The target is the cell division protein SepF from Methanomicrobia.

Target sequence: MANKGIIGKLFGSKPADGLDDYTEINLEEIEEAQGSGPAETYVRVGELASLGQIPELKREIYNGNIVIADITPIKGDSLTRDRALKDLKQVALDVSGDIAMINDNQVVVTPMSIKIDRTKFTSK

Starting nanobody, numbered sequentially along its chain: EVQLVESGGGLVQPGGSLRLSCTTSTSISSINIMGWYRQAPGKQRELVASIMKKGIAYYADSMKGRFTISRDNARNTVFLEMNNLTTEDTAVYYCNARRFRSGGAIDDYWGQGTQVTVSS

Every structure and binding outcome here comes from prediction, and none has been measured.

How would you describe the impact of R98E on binding? Strongly negative, the prediction suggests. In the starting design, the binder's R98 in CDR3 hydrogen-bonds to the backbone of target D94, whereas the mutant cannot be placed reliably on the target. Glutamate cannot donate that bond and would bring a negative charge near an aspartate, which may explain the loss. The starting design remains the current lead.

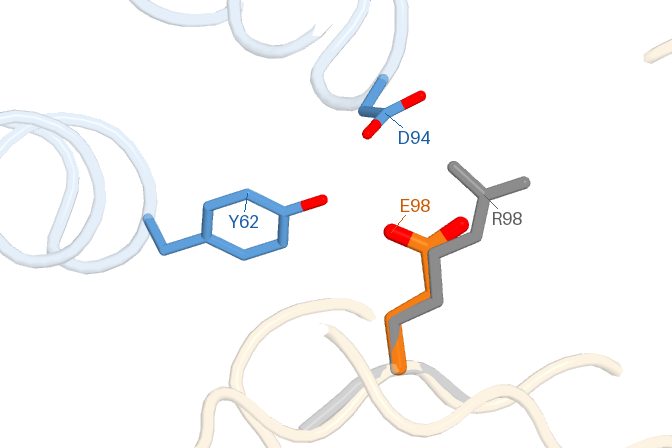
R98E laid onto the earlier pose near target Y62 and D94, with the old side chain gray, the new one orange and target residues blue. Each close-up shows one of several predicted models, with close polar atoms joined by dashes; some don't hold up in repeat predictions, and the text doesn't count them.

What effect does N32D have on binding to the target? A very unfavourable one: predicted binding suffers badly. The binder's N32 in CDR1 packs against target Y62 and hydrogen-bonds to its backbone and to target N63. Aspartate only grazes Y62, and the binder's M52 and I106 lose packing on target Y62 and K58, respectively. The similar-sized side chain probably fails because it is charged and lacks asparagine's hydrogen-bond donor. N32 stays.

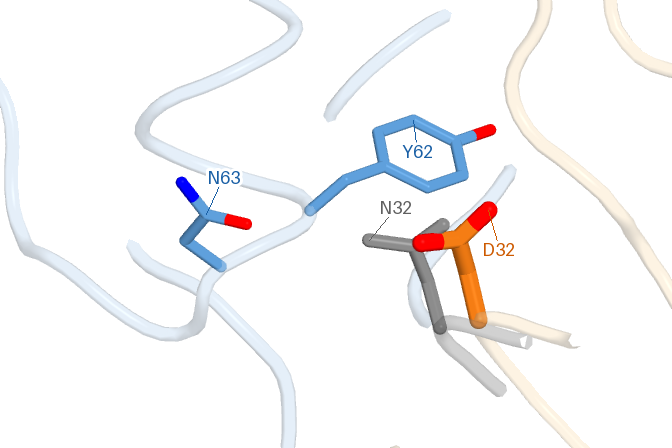
N32D beside target Y62 and N63.

Is this binder improved by K54G, A57Y, Y58S and R98H together? It appears not; predicted binding worsens sharply, and no dependable pose emerges. In the current lead's CDR2, K54 bonds to the backbone of target E40, the A57 backbone bonds to target S113, and Y58 packs on target S96 and M112. Glycine and serine strip away much of that side-chain surface while R98 is also replaced, so the blame cannot be assigned. None is kept.

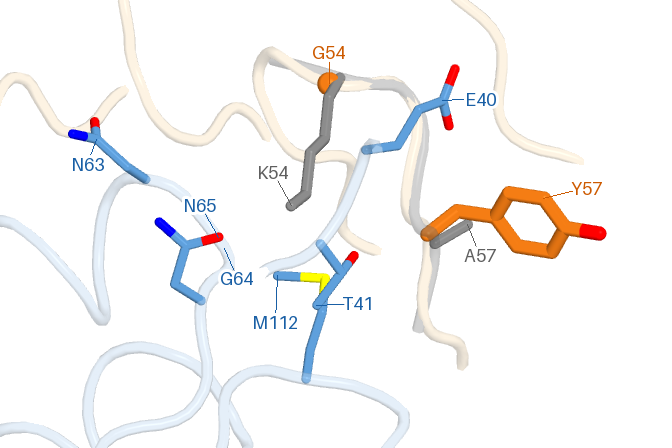
K54G and A57Y laid onto the earlier pose, near target E40, G64 and M112.

How do I51Y, A57P, Y58H and R98S alter the interaction? The modelled interaction is greatly diminished, with no convincing placement of the binder. Its I51 had only brushed target M112, so tyrosine adds bulk at a marginal contact. Histidine offers M112 a smaller, more polar ring than Y58 did, and serine is probably too short to replace R98 at target D94. Proline also constrains CDR2. Any of these could contribute, and all are dropped.

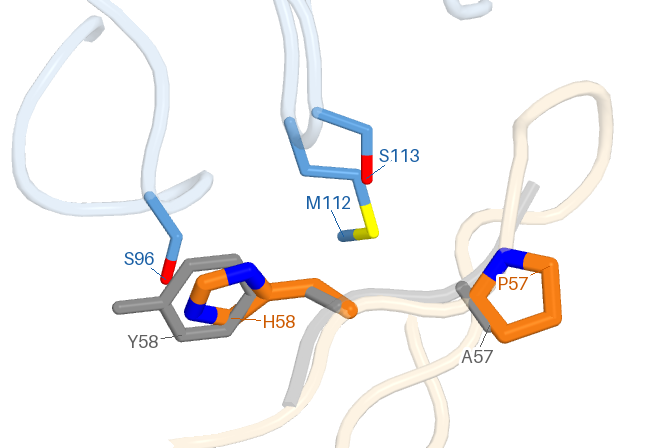
Y58H and A57P laid onto the earlier pose, near target S96, M112 and S113.

What is the impact of N32S, K54R, I56D and G103Y? Very negative, most likely: the prediction finds no trustworthy pose. Serine shortens the binder side chain that bonds to target Y62 and N63, and aspartate puts a charge where I56 packed on the greasy target M112. K54R preserves charge, while G103Y adds a ring where CDR3 skimmed target P55. The first two look suspect, though neither is isolated. The current lead is unchanged.

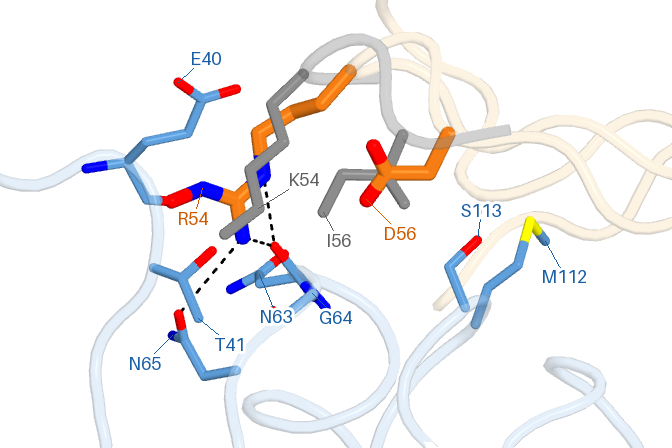
K54R and I56D near target E40, N63, G64 and M112.

How does I56L affect binding to the target? Favourably: predicted binding improves. In the binder's CDR2, isoleucine packed on target M112, whereas leucine packs on target P111. Leucine is just as hydrophobic but branches farther from the backbone, which may suit this stretch of surface better. The gain comes even though the binder's A57 loses its backbone hydrogen bond to target S113. This variant becomes the current lead.

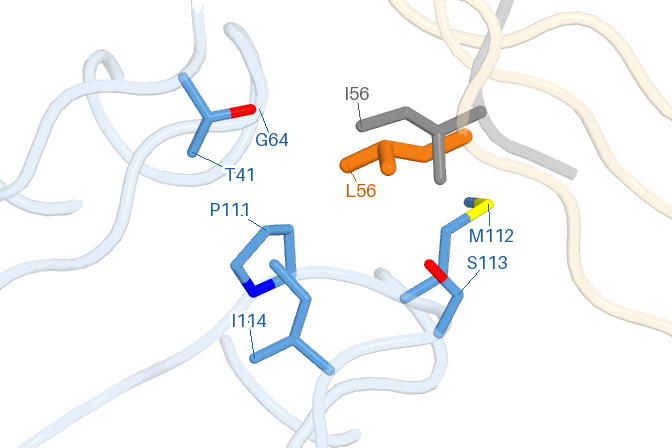
I56L beside target P111, M112, S113 and I114.

Do N32K, I51V, A57P and Y58F improve this binder? It appears not; predicted binding worsens. The binder's K32 still packs on target Y62 and bonds to N63, but misses the Y62 backbone. V51 remains marginal, F58 keeps tyrosine's packing, and P57 restores a backbone bond to target S113. The binder's K54 gains bonds to target T41 and G64, while L56 leaves target P111. The losses may outweigh the gains, and the set is discarded.

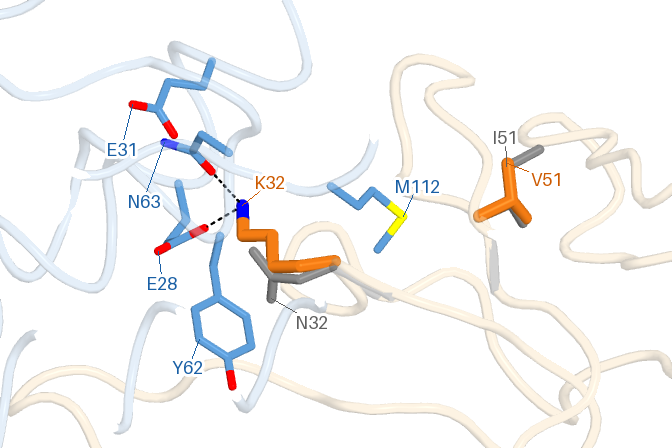
N32K and I51V near target Y62, N63 and M112, with the old binder laid onto the new pose.

How does the M52L substitution alter the interaction? It is predicted to weaken greatly. The binder's M52 in CDR2 packs across target Y62, G64, V95, P111 and M112, and leucine retains only M112. Binder N32 and K54 lose bonds to the target backbone and I33 loses M112, although A57 regains target S113. A long, flexible, unbranched side chain seems to fit where a branched one cannot. M52 stays.

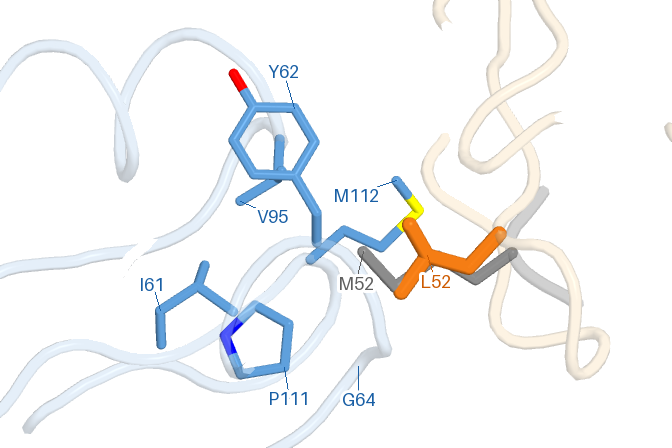
M52L among target Y62, G64, V95, P111 and M112.

How would you describe the impact of N32T, F100S, G103Y and G104N? Severely negative, going by the prediction, which yields no reliable pose. The binder's F100 in CDR3 had packed on target K58, R59 and Y62, a helical surface that serine could hardly cover. The trial also replaces N32 and both glycines, of which G104 bonded through its backbone to target K58. The individual effects cannot be separated, and none is carried forward.

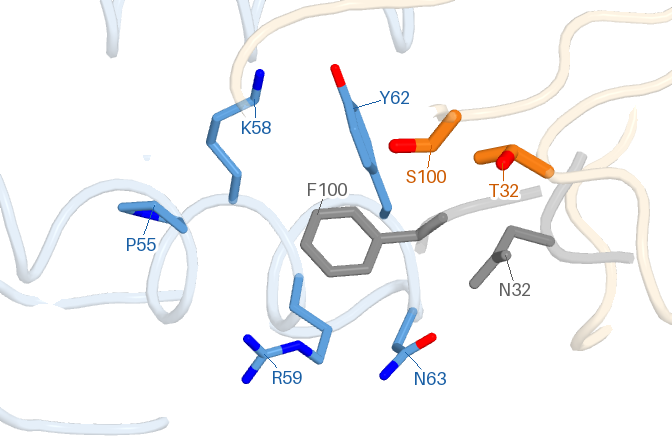
F100S and N32T near target K58, R59, Y62 and N63.

What effect does S102D have on binding? A neutral one: predicted binding is essentially unaltered. The binder's S102 in CDR3 only grazes target R59. Aspartate could in principle pair with that arginine, but it makes no lasting contact with the target. Nearby opposite charges do not guarantee a salt bridge, and the current lead stays as it is.

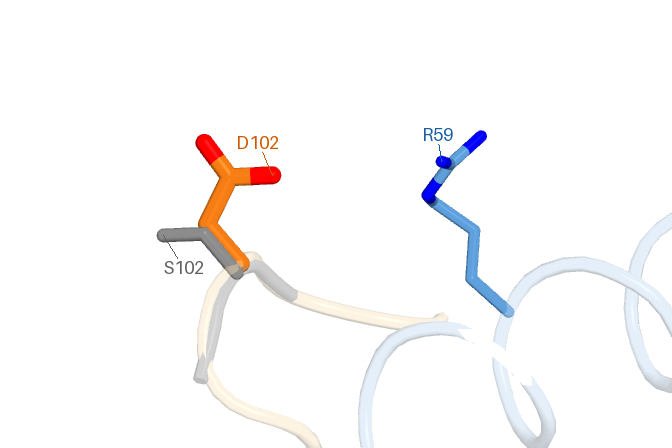
S102D near target R59.

Is this binder improved by S50A, K54R, S102D and I106V? It appears so; predicted binding strengthens. The binder's A50 packs on target M112, which serine only brushed. R54 keeps lysine's bonds to target N65 and the N63 backbone, and trades the E40 backbone bond for packing on E40 and Y42. V106 holds target Y62 but releases K58, and D102 remains unengaged. The new packing may help, though no single mutation can take the credit. All four enter the current lead.

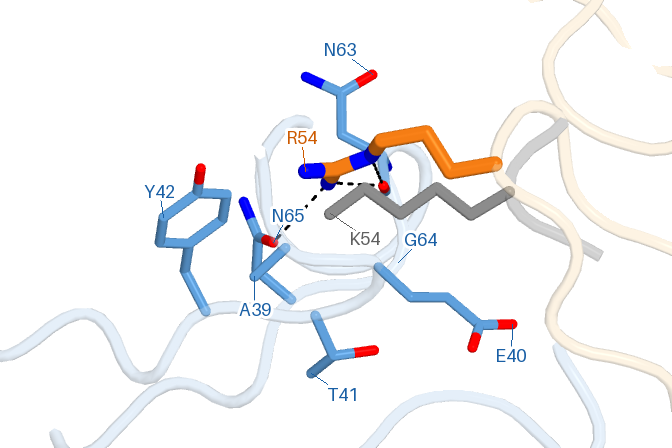
K54R beside target E40, Y42, N63 and N65.

How does R54N alter the interaction? The modelled interaction is about as strong as before. Asparagine gives up arginine's packing on target E40 and Y42 and its bonds to N63 and N65. Instead it bonds to target T41 and the E40 and G64 backbones, while the binder's K53 settles against target N63. This loop-rich patch seems to accept different hydrogen-bond donors, charged or not. The current lead keeps R54.

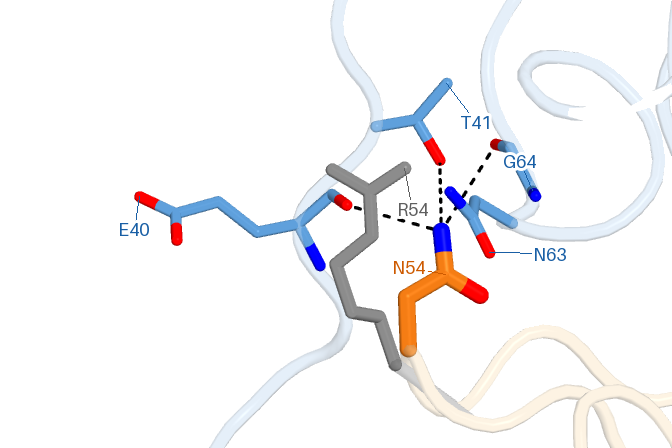
R54N near target E40, T41, N63 and G64, with the old binder laid onto the new pose.

What is the impact of M52L, R54K, R98L and F100L? Strongly negative, the prediction indicates. The binder's L52 again retains only target M112, N32 loses its hydrogen bonds and I33 comes off M112. L98 packs on target D94 without arginine's bond, whereas K54 still bonds to the target backbone and L100 preserves phenylalanine's contacts. M52L was very damaging alone, so it could account for much of this. All four are set aside.

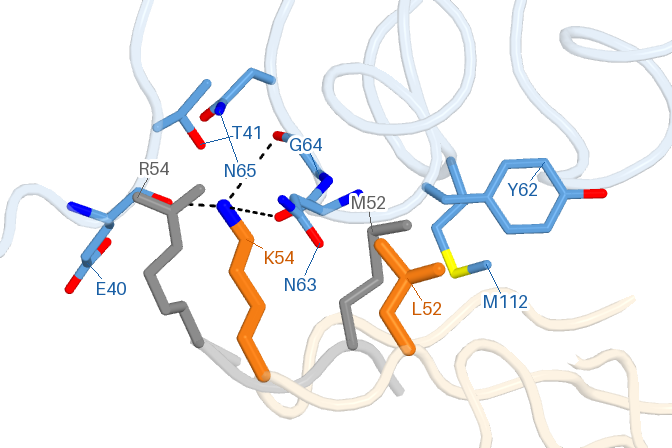
R54K and M52L near target E40, Y62, N63, G64 and M112.

How do I33L, G55E, Y58I and R98A affect binding? Very unfavourably: predicted binding suffers, and no credible pose remains. The binder's I33 had packed on target Y62, V95 and M112, and Y58 on target S96 and M112, so both swaps reshape the hydrophobic centre. G55E places an acid near target E40, and alanine cannot make R98's side-chain bond to target D94. Several causes are plausible, and the current lead stands.

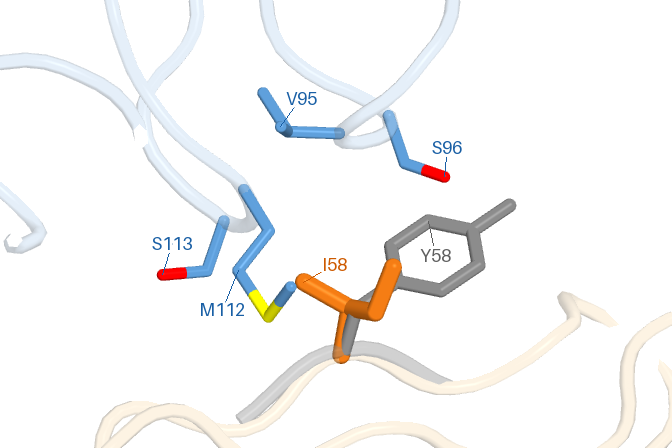
Y58I laid onto the earlier pose, near target V95, S96, M112 and S113.

Do R54N, L56Y, G104M and V106L improve this binder? It appears not; predicted binding falls steeply. The binder's L56 had nestled against target E40, G64, P111 and I114, but tyrosine shifts to M112 and S113. M104 loses glycine's bond to target K58, and binder I33 comes off target Y62 and V95. N54 remains well bonded and L106 still packs on target Y62. With R54N neutral alone, L56Y and G104M are the likelier causes. None is retained.

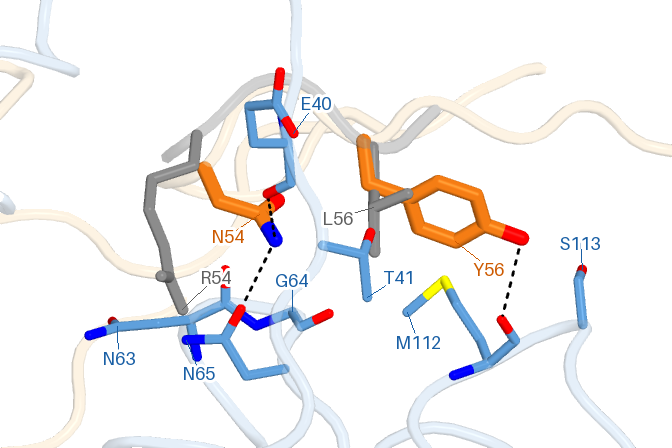
R54N and L56Y near target E40, G64, M112 and S113, with the old binder laid onto the new pose.

How do N32E, Y58F, F100I and G104F alter the interaction? It is greatly diminished in the prediction, with no well-defined pose. Glutamate removes the donor that the binder's N32 offered the backbone of target Y62, echoing N32D. Isoleucine replaces the ring lying on target K58, R59 and Y62, and F104 may crowd CDR3. Y58F preserved its packing earlier and seems less suspect. The current lead is unchanged.

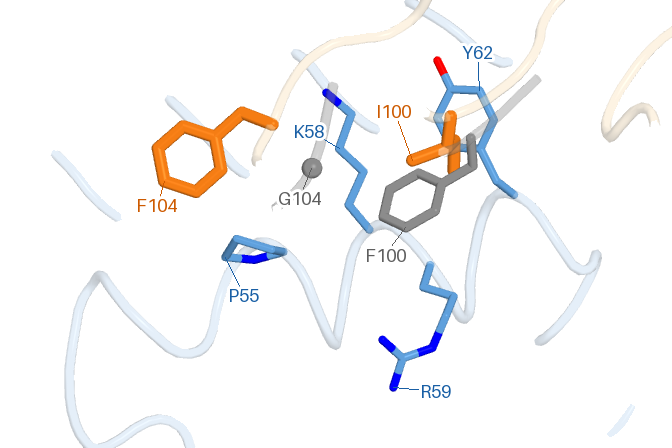
G104F and F100I laid onto the earlier pose, near target P55, K58, R59 and Y62.

How would you describe the impact of G104T? Negative, most likely, according to the prediction. The binder's G104 hydrogen-bonds through its backbone to target K58, and threonine exchanges that bond for packing on target P55. Glycine may allow a backbone shape or a close approach that larger residues hinder. G104 stays.

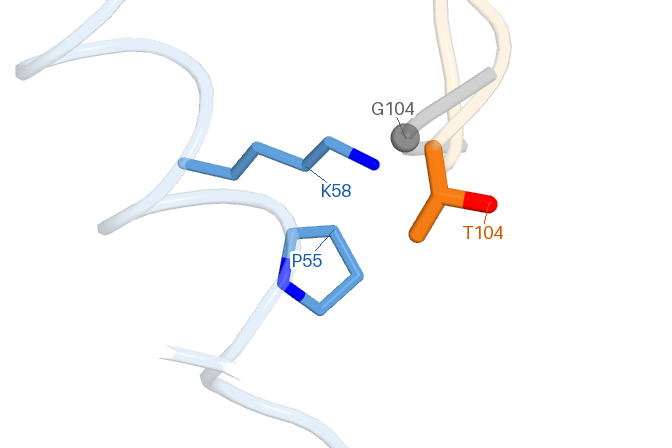
G104T beside target P55 and K58.

Which design comes out best overall? The one carrying S50A, K54R, I56L, S102D and I106V, which is predicted to bind far better than the start, with a confidently modelled interface.

Its sequence is: EVQLVESGGGLVQPGGSLRLSCTTSTSISSINIMGWYRQAPGKQRELVAAIMKRGLAYYADSMKGRFTISRDNARNTVFLEMNNLTTEDTAVYYCNARRFRDGGAVDDYWGQGTQVTVSS

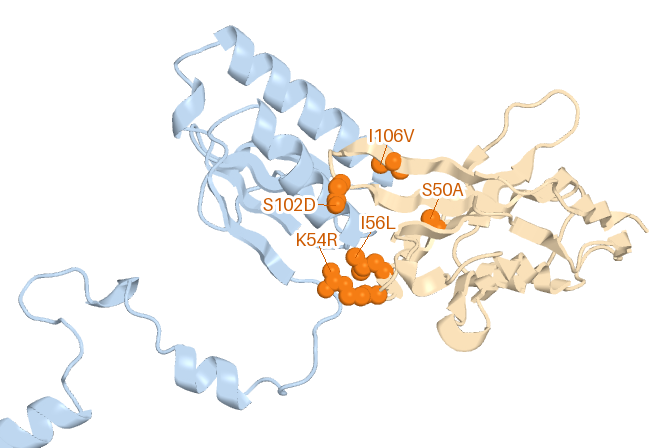
The whole final complex, with the target pale blue, the binder pale orange and side chains that differ from the start as orange spheres.

What does this target want from a binder? The predictions favour closely fitted hydrophobic cover of target Y62, V95, P111 and M112, shared among binder I33, A50, M52, L56 and Y58. Flexible methionine at 52 and leucine at 56 have the clearest support. Binder F100 and V106 extend that cover along the helix bearing target Y62.

Around this centre, the predictions favour asparagine at binder position 32 for target Y62 and N63, arginine at 98 for the backbone of target D94, and glycine at 104 for target K58. Binder position 54 is more forgiving, accepting arginine or asparagine as a donor, and 102 seems to contribute little. The changes to avoid are acids at 32 or 98, branched leucine at 52, added bulk at 104, and replacing several of these anchors at once.